Target, a CspA-family cold shock protein from Rhodobacterales: MLGLVLWFNPEARVGMIWCDDQGPLAFLAPEVDLPHGREALDCGDQITFSVEMRDDVRYVRDVLSVTSAMGATDPREILAGYHSTREAESHLSIVA

Starting design, a 75-residue minibinder with four helices: SPEDERIARRPARLVLRRLAANGTDLAAGARRLLDNIDAFAEKQSPEIRRLFFEESPAFRRFVRRLREAAEALEN

The site lay across the target's strands and neighbouring loops, where L6, W7, M16, W18, L25 and F27 formed a hydrophobic surface. In the starting design, binder V15, R18, L19 and L33 gathered around target W18, while binder F40, F52, F59 and F62 together covered target L6, W7, M16, L25 and F27. Among the polar contacts, binder N36 hydrogen-bonded to the backbone of target Q22 and G23, and binder K43 and R13 formed salt bridges with target D56 and E89, respectively.

All structures and outcomes here were computed, and no binding was measured. Each mutant was made from the best design up to that point, the current lead, and compared with it.

## Mutant 1: Q44M

Q44M was predicted to be helpful, and the mutant became the current lead. The glutamine, in the loop between binder helices 2 and 3, had only grazed target F27 and V57, whereas methionine settled against both. A flexible, nonpolar side chain suits such aromatic and aliphatic neighbours, which may have helped in this setting. However, the binder also shifted on the target and its R13 lost the salt bridge to target E89, so the gain may not have come from the local contacts alone.

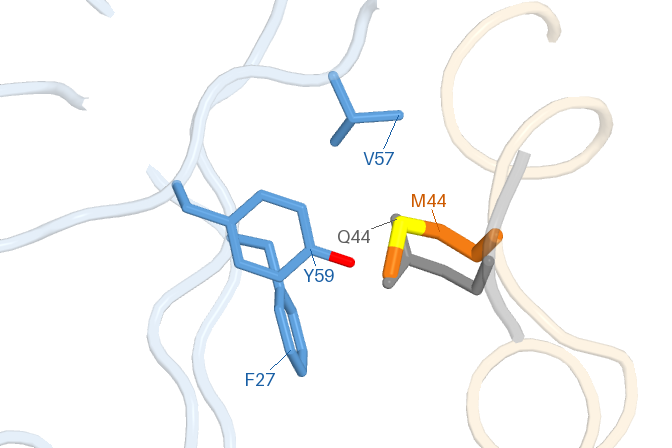
The Q44M edit, with the old side chain in gray, the new one in orange, and target F27, V57 and Y59 in blue. The close-ups each come from a single predicted structure, whose polar contacts are dashed; a bond that most other predictions lack is treated as absent in the text.

## Mutant 2: R6L and F52L

Together, R6L and F52L were predicted to be harmless but no improvement, and neither was kept. Binder position 6, in helix 1, had no stable contact with the target in either form. In helix 3, leucine retained the contacts of F52 with target V14, G15, M16 and F27 but no longer reached W7. The binder moved, its F62 also left target W7, and its L51 gained a backbone hydrogen bond to target N9. A smaller hydrophobic residue seemed tolerable at position 52, although that edit was not tested alone.

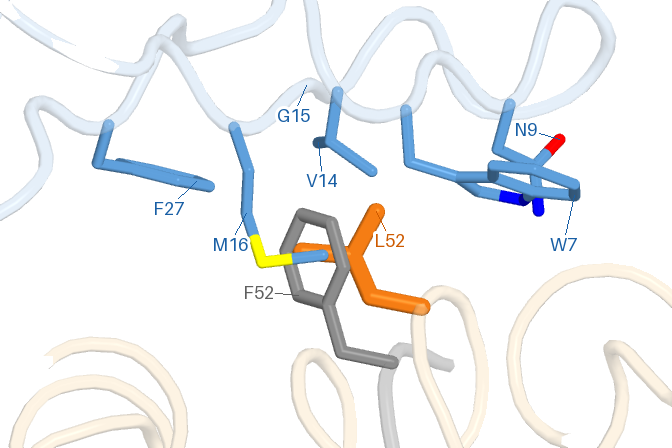
The F52L edit among target W7, N9, V14, G15, M16 and F27.

## Mutant 3: P11L

The P11L mutant outperformed the current lead in silico and replaced it. Proline, in binder helix 1, had rested against target W7 and C43, while leucine lay against target L6 in an altered pose. Binder S56 gained packing and a hydrogen bond with target W7, while binder L33, L51 and F62 lost contact with target L6, A12 and W7, respectively. Proline lacks the backbone hydrogen that helices use for bonding, whereas leucine favors helices and reaches farther. Either a more regular helix or a better fit to the hydrophobic strand could have produced the gain.

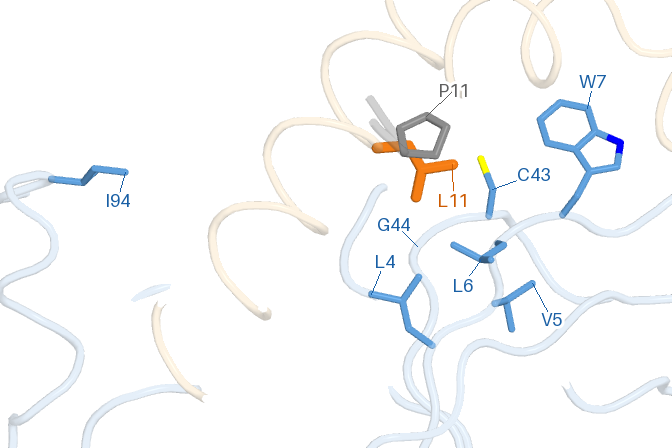
The P11L edit, with nearby target residues including L4, L6, W7 and C43.

## Mutant 4: N22Q

The calculation was indifferent to N22Q, so the current lead stayed. The asparagine, at the end of binder helix 1, had been at the edge of contact with target D20 and Q22. Glutamine, one methylene longer, formed a hydrogen bond with target Q22. Polar groups can bond to water as readily as to each other, which may be why the new bond brought no clear benefit.

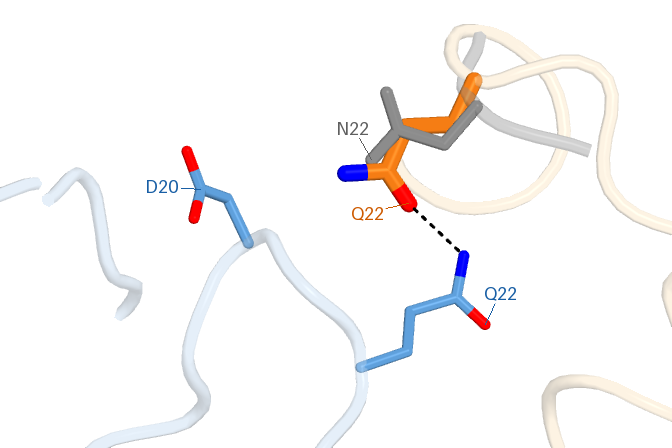
The binder's N22Q edit beside target D20 and Q22.

## Mutant 5: A12L and F53E

The combination of A12L and F53E was favored by the calculation, and both edits were carried forward. Binder position 12, in helix 1, made no lasting contact with the target before or after. In helix 3, F53 had brushed target M16, and glutamate had no steady partner on the target. Nearby, binder L51 gained contact with target W7, while binder F52 drew away from target V14, G15 and F27. These contacts did not explain the improvement, and neither edit could be credited separately.

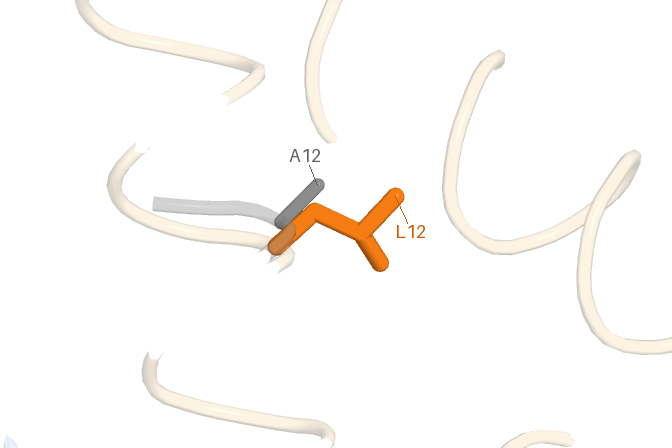
The A12L edit, with no target residue near enough to be drawn.

## Mutant 6: G29A

G29A made little difference in silico and was not kept. Glycine, in binder helix 2, had marginal contact with target Q22, and alanine had no consistent target contact. Binder R10 gained contact with target M70, but binder L14 left target L4, and binder T24 and R32 lost a hydrogen bond and packing, respectively, with target Q22. Alanine usually stabilizes a helix relative to glycine, though these losses may have offset any such benefit.

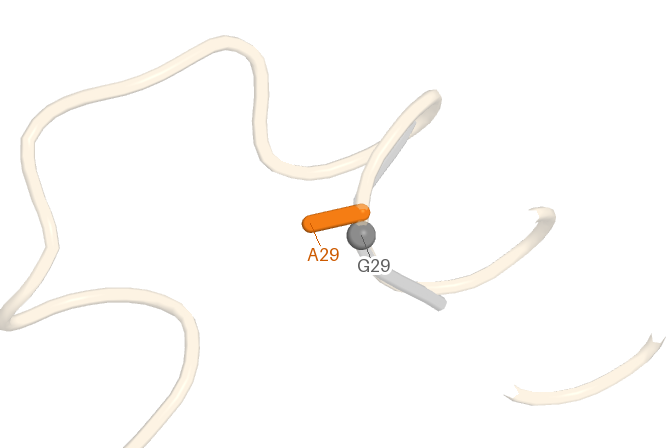
The G29A edit, with the old binder laid onto the new pose and no target residue close enough to show.

## Mutant 7: L51R

L51R was predicted to be very harmful and was dropped. Leucine, in binder helix 3, had lain against target W7, whereas arginine lay against target A12. Binder S56 picked up packing and a hydrogen bond with target W7, which did not rescue the mutant. A plausible reading is that leucine's shape fitted beside the tryptophan ring, and that arginine both gave up that fit and brought a charge close to a hydrophobic surface.

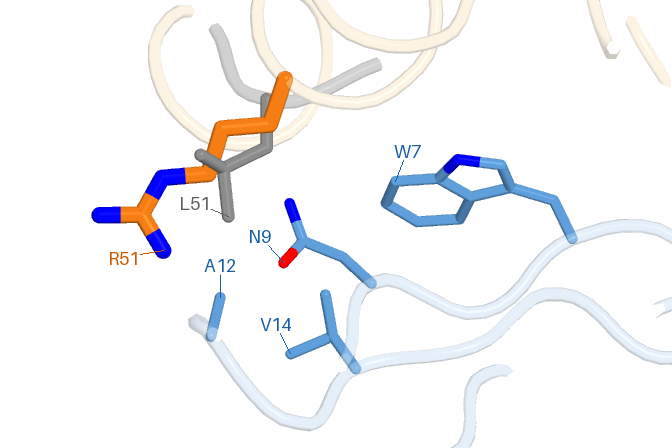
The L51R edit near target W7, N9, A12 and V14.

## Mutant 8: V15F

The V15F mutant roughly matched the current lead in silico and did not replace it. From binder helix 1, both valine and phenylalanine contacted target W18. With the larger ring present, binder L19 and L33 lost their hold on that tryptophan, and L33 met target L6 and L25 instead. The added bulk seemed to redistribute the hydrophobic packing without improving it.

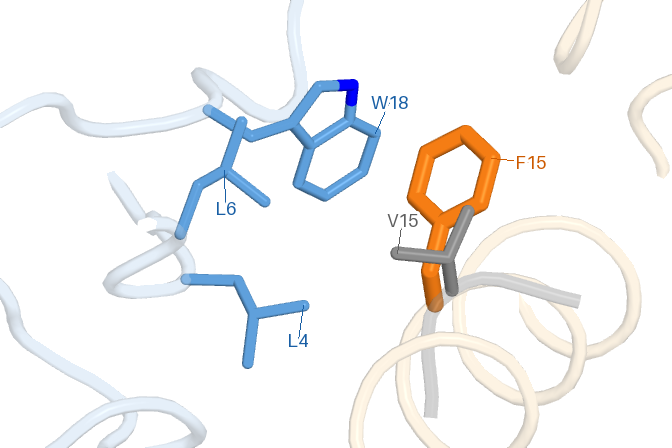
The V15F edit alongside target L4, L6 and W18.

## Mutant 9: L14I

L14I was predicted to be harmless, with no gain to carry forward. Leucine, in binder helix 1, had contacted target L4 and G44, and isoleucine kept only L4. The two side chains have the same size but branch differently, so the result suggested that hydrophobic contact with target L4 was sufficient here.

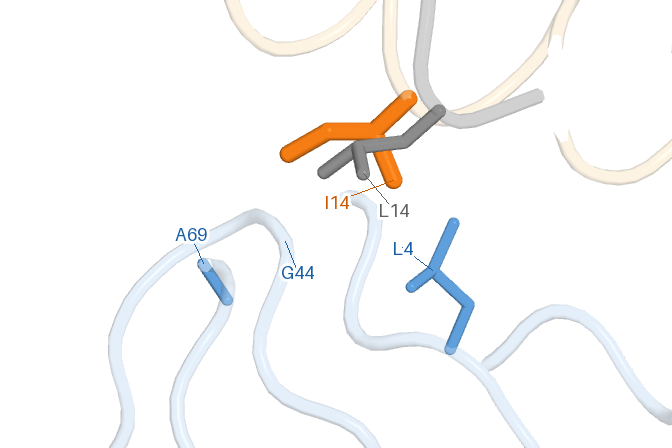
The L14I edit next to target L4, G44 and A69.

## Mutant 10: L19W

The calculation disfavored L19W, and the current lead was retained. Like the leucine it replaced in binder helix 1, tryptophan sat against target W18, and it added a hydrogen bond to target Q22. The contacts alone therefore did not account for the decline. The large, rigid ring may have been harder to accommodate among the binder side chains already surrounding target W18.

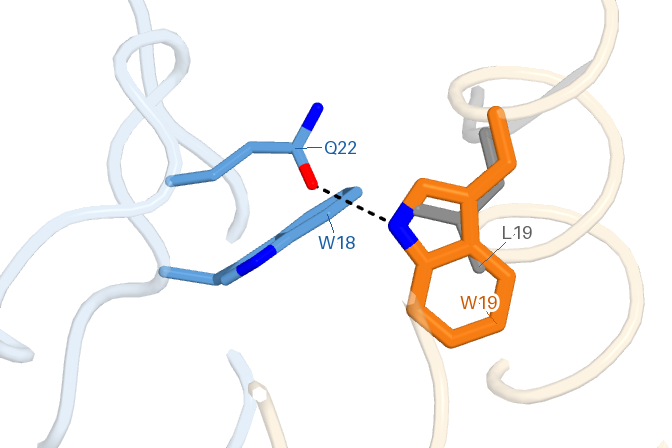
The L19W edit with target W18 and Q22.

## Mutant 11: L51I

The L51I mutant underperformed in silico and was set aside. Isoleucine preserved the helix 3 contact with target W7 and added one with target N9, while binder S56 gained a hydrogen bond to target W7. No lost contact explained the result. Isoleucine branches close to the backbone, which could have altered the fit or suited the helix less well. Taken with L51R, this suggested that leucine's shape mattered as well as its hydrophobicity.

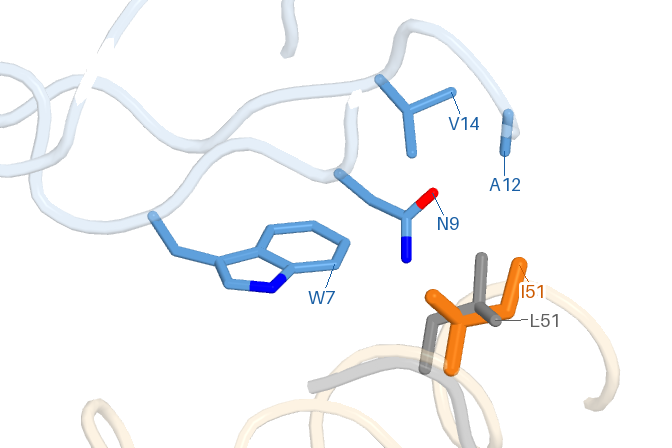
The L51I edit near target W7, N9, A12 and V14.

## Mutant 12: R10K and L33V

R10K and L33V together were neither favored nor disfavored by the calculation, and were not adopted. In binder helix 1, arginine had hydrogen-bonded to the backbone of target A69, whereas lysine only skimmed target C43 and A69. In helix 2, the smaller valine maintained leucine's contact with target W18. The arginine's hydrogen bond appeared dispensable, unless opposing effects of the two edits had cancelled.

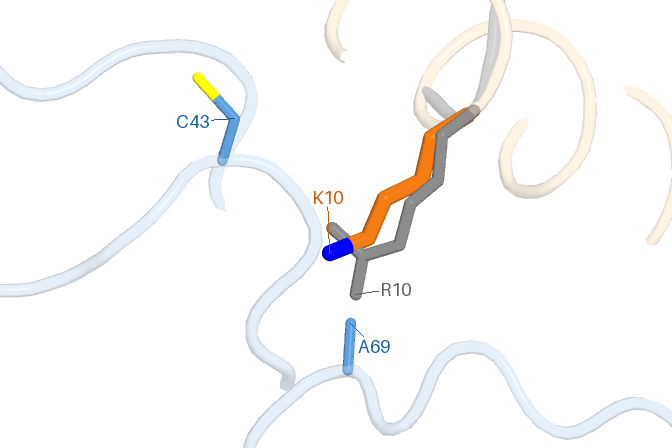
The R10K edit beside target C43 and A69, with the old binder superimposed on the new pose.

## Mutant 13: N22Q

N22Q, now made in a design carrying A12L and F53E, was again predicted to be neutral and was not kept. Where the binder's asparagine had only brushed target D20 and Q22, glutamine hydrogen-bonded to both, reaching D20 through its backbone. Even this fuller set of bonds gave no clear advantage, consistent with competition from water at this polar loop.

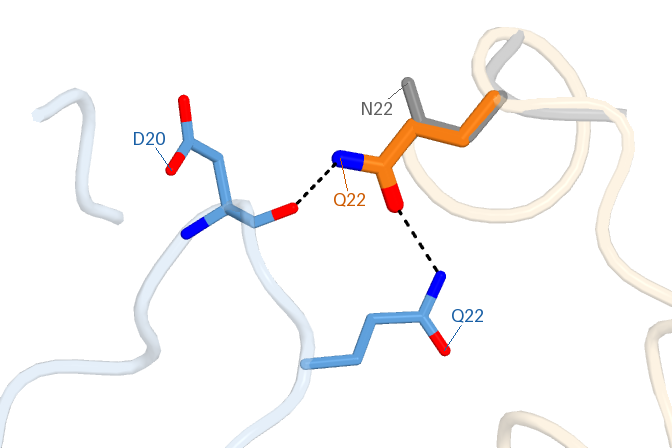
The binder's N22Q edit with target D20 and Q22, the old binder overlaid on the new pose.

## Mutant 14: M44Q

M44Q, which reversed the first edit, was predicted to be harmless, and the current lead kept its methionine. Glutamine in this binder loop made only slight contact with target F27 and V57, and binder I48 also lost contact with target F27. The looser packing carried no clear cost, even though methionine had been favored earlier. Its value apparently depended on the surrounding design, perhaps because the intervening edits had reduced the binder's reliance on this loop.

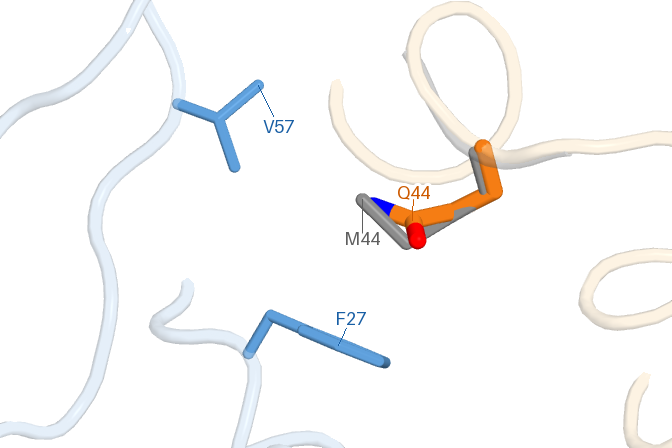
The M44Q edit beside target F27 and V57, with the old binder laid onto the new pose.

## Mutant 15: V15T

In silico, the V15T mutant performed about as well as the current lead, which stayed in place. Threonine resembles valine in shape but has a hydroxyl in place of one methyl group. It gave up the helix 1 contact with target W18 and only grazed target L4 and L6. Binder L14 lost contact with target L4, while binder N22 gained a hydrogen bond to the backbone of target D20. Along with V15F, this suggested that binder position 15 was fairly permissive.

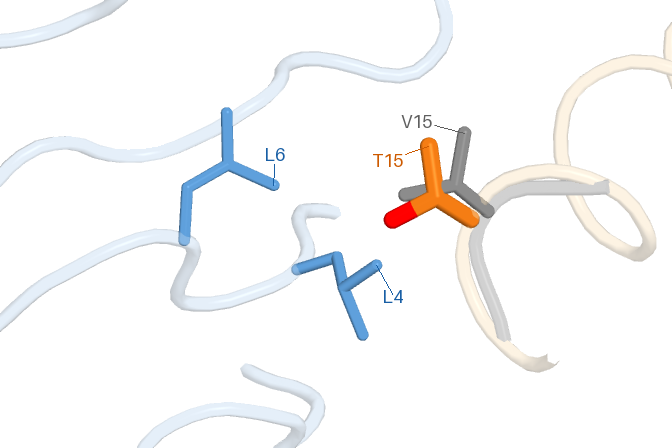
The V15T edit near target L4 and L6, with the old binder superimposed on the new pose.

## Mutant 16: R32M and F52A

The pairing of R32M and F52A was predicted to be harmful, and both edits were discarded. In binder helix 2, arginine had lain against target Q22 and hydrogen-bonded to it, whereas methionine scarcely reached it. In helix 3, alanine kept the contact of F52 with target W7 but lost M16. New contacts from binder T24, K43 and S56 to target Q22, D56 and W7, respectively, did not compensate. Reduced hydrophobic coverage, the lost hydrogen bond or both could have been responsible, since neither edit was tested alone.

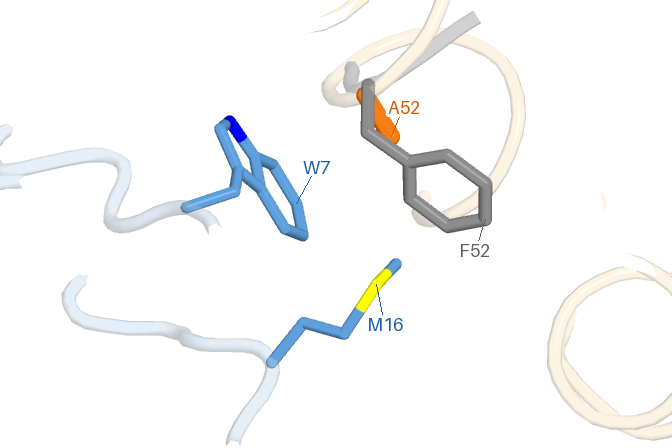
The F52A edit with target W7 and M16, the old binder overlaid on the new pose.

## The resulting design

The best design was mutant 5, which carried P11L, A12L, Q44M and F53E and far outperformed the starting design in silico. Its interface was predicted with confidence.

Final sequence: SPEDERIARRLLRLVLRRLAANGTDLAAGARRLLDNIDAFAEKMSPEIRRLFEEESPAFRRFVRRLREAAEALEN

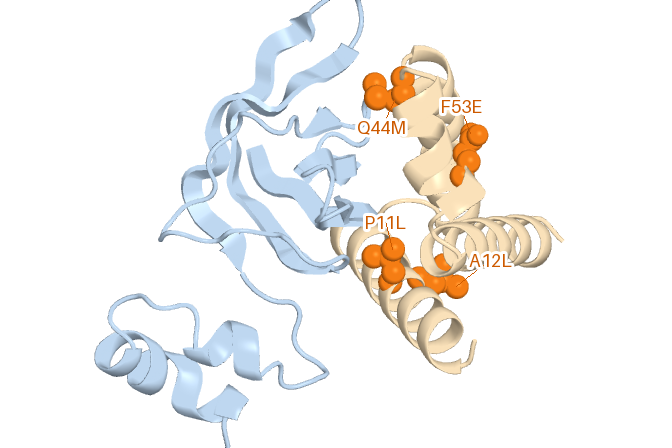
The whole final complex, with the target in pale blue, the binder in pale orange and the side chains that differ from the start as orange spheres.

## What the predictions favored

The predictions favored broad hydrophobic coverage of the target's strands. Binder L11 and L51 had the clearest support: leucine improved on proline at position 11, where it finally met target L4 and L6, and it surpassed both arginine and isoleucine at position 51, beside target W7. Binder F40, F52, F59 and F62 provided aromatic cover for target L6, W7, M16, L25 and F27, though only F52 was varied. Leucine was tolerated there and alanine was part of a disfavored pair, so a sizeable hydrophobic residue looked safer. Binder M44 suited target F27 and V57 but was replaceable later on, and A12L and F53E were supported only as a pair.

Around target W18, the calculation preferred leucine to tryptophan at binder position 19 and accepted the variations tried at 15 and 33. Binder R18, R32, N36 and K43 supplied polar contacts to target Q46, Q22, G23 and D56, although their individual worth was not established. Extra hydrogen bonds from binder position 22 brought no predicted gain. The changes to avoid, on these predictions, were proline at binder position 11, tryptophan at 19, the combination of R32M and F52A, and isoleucine or especially arginine at 51.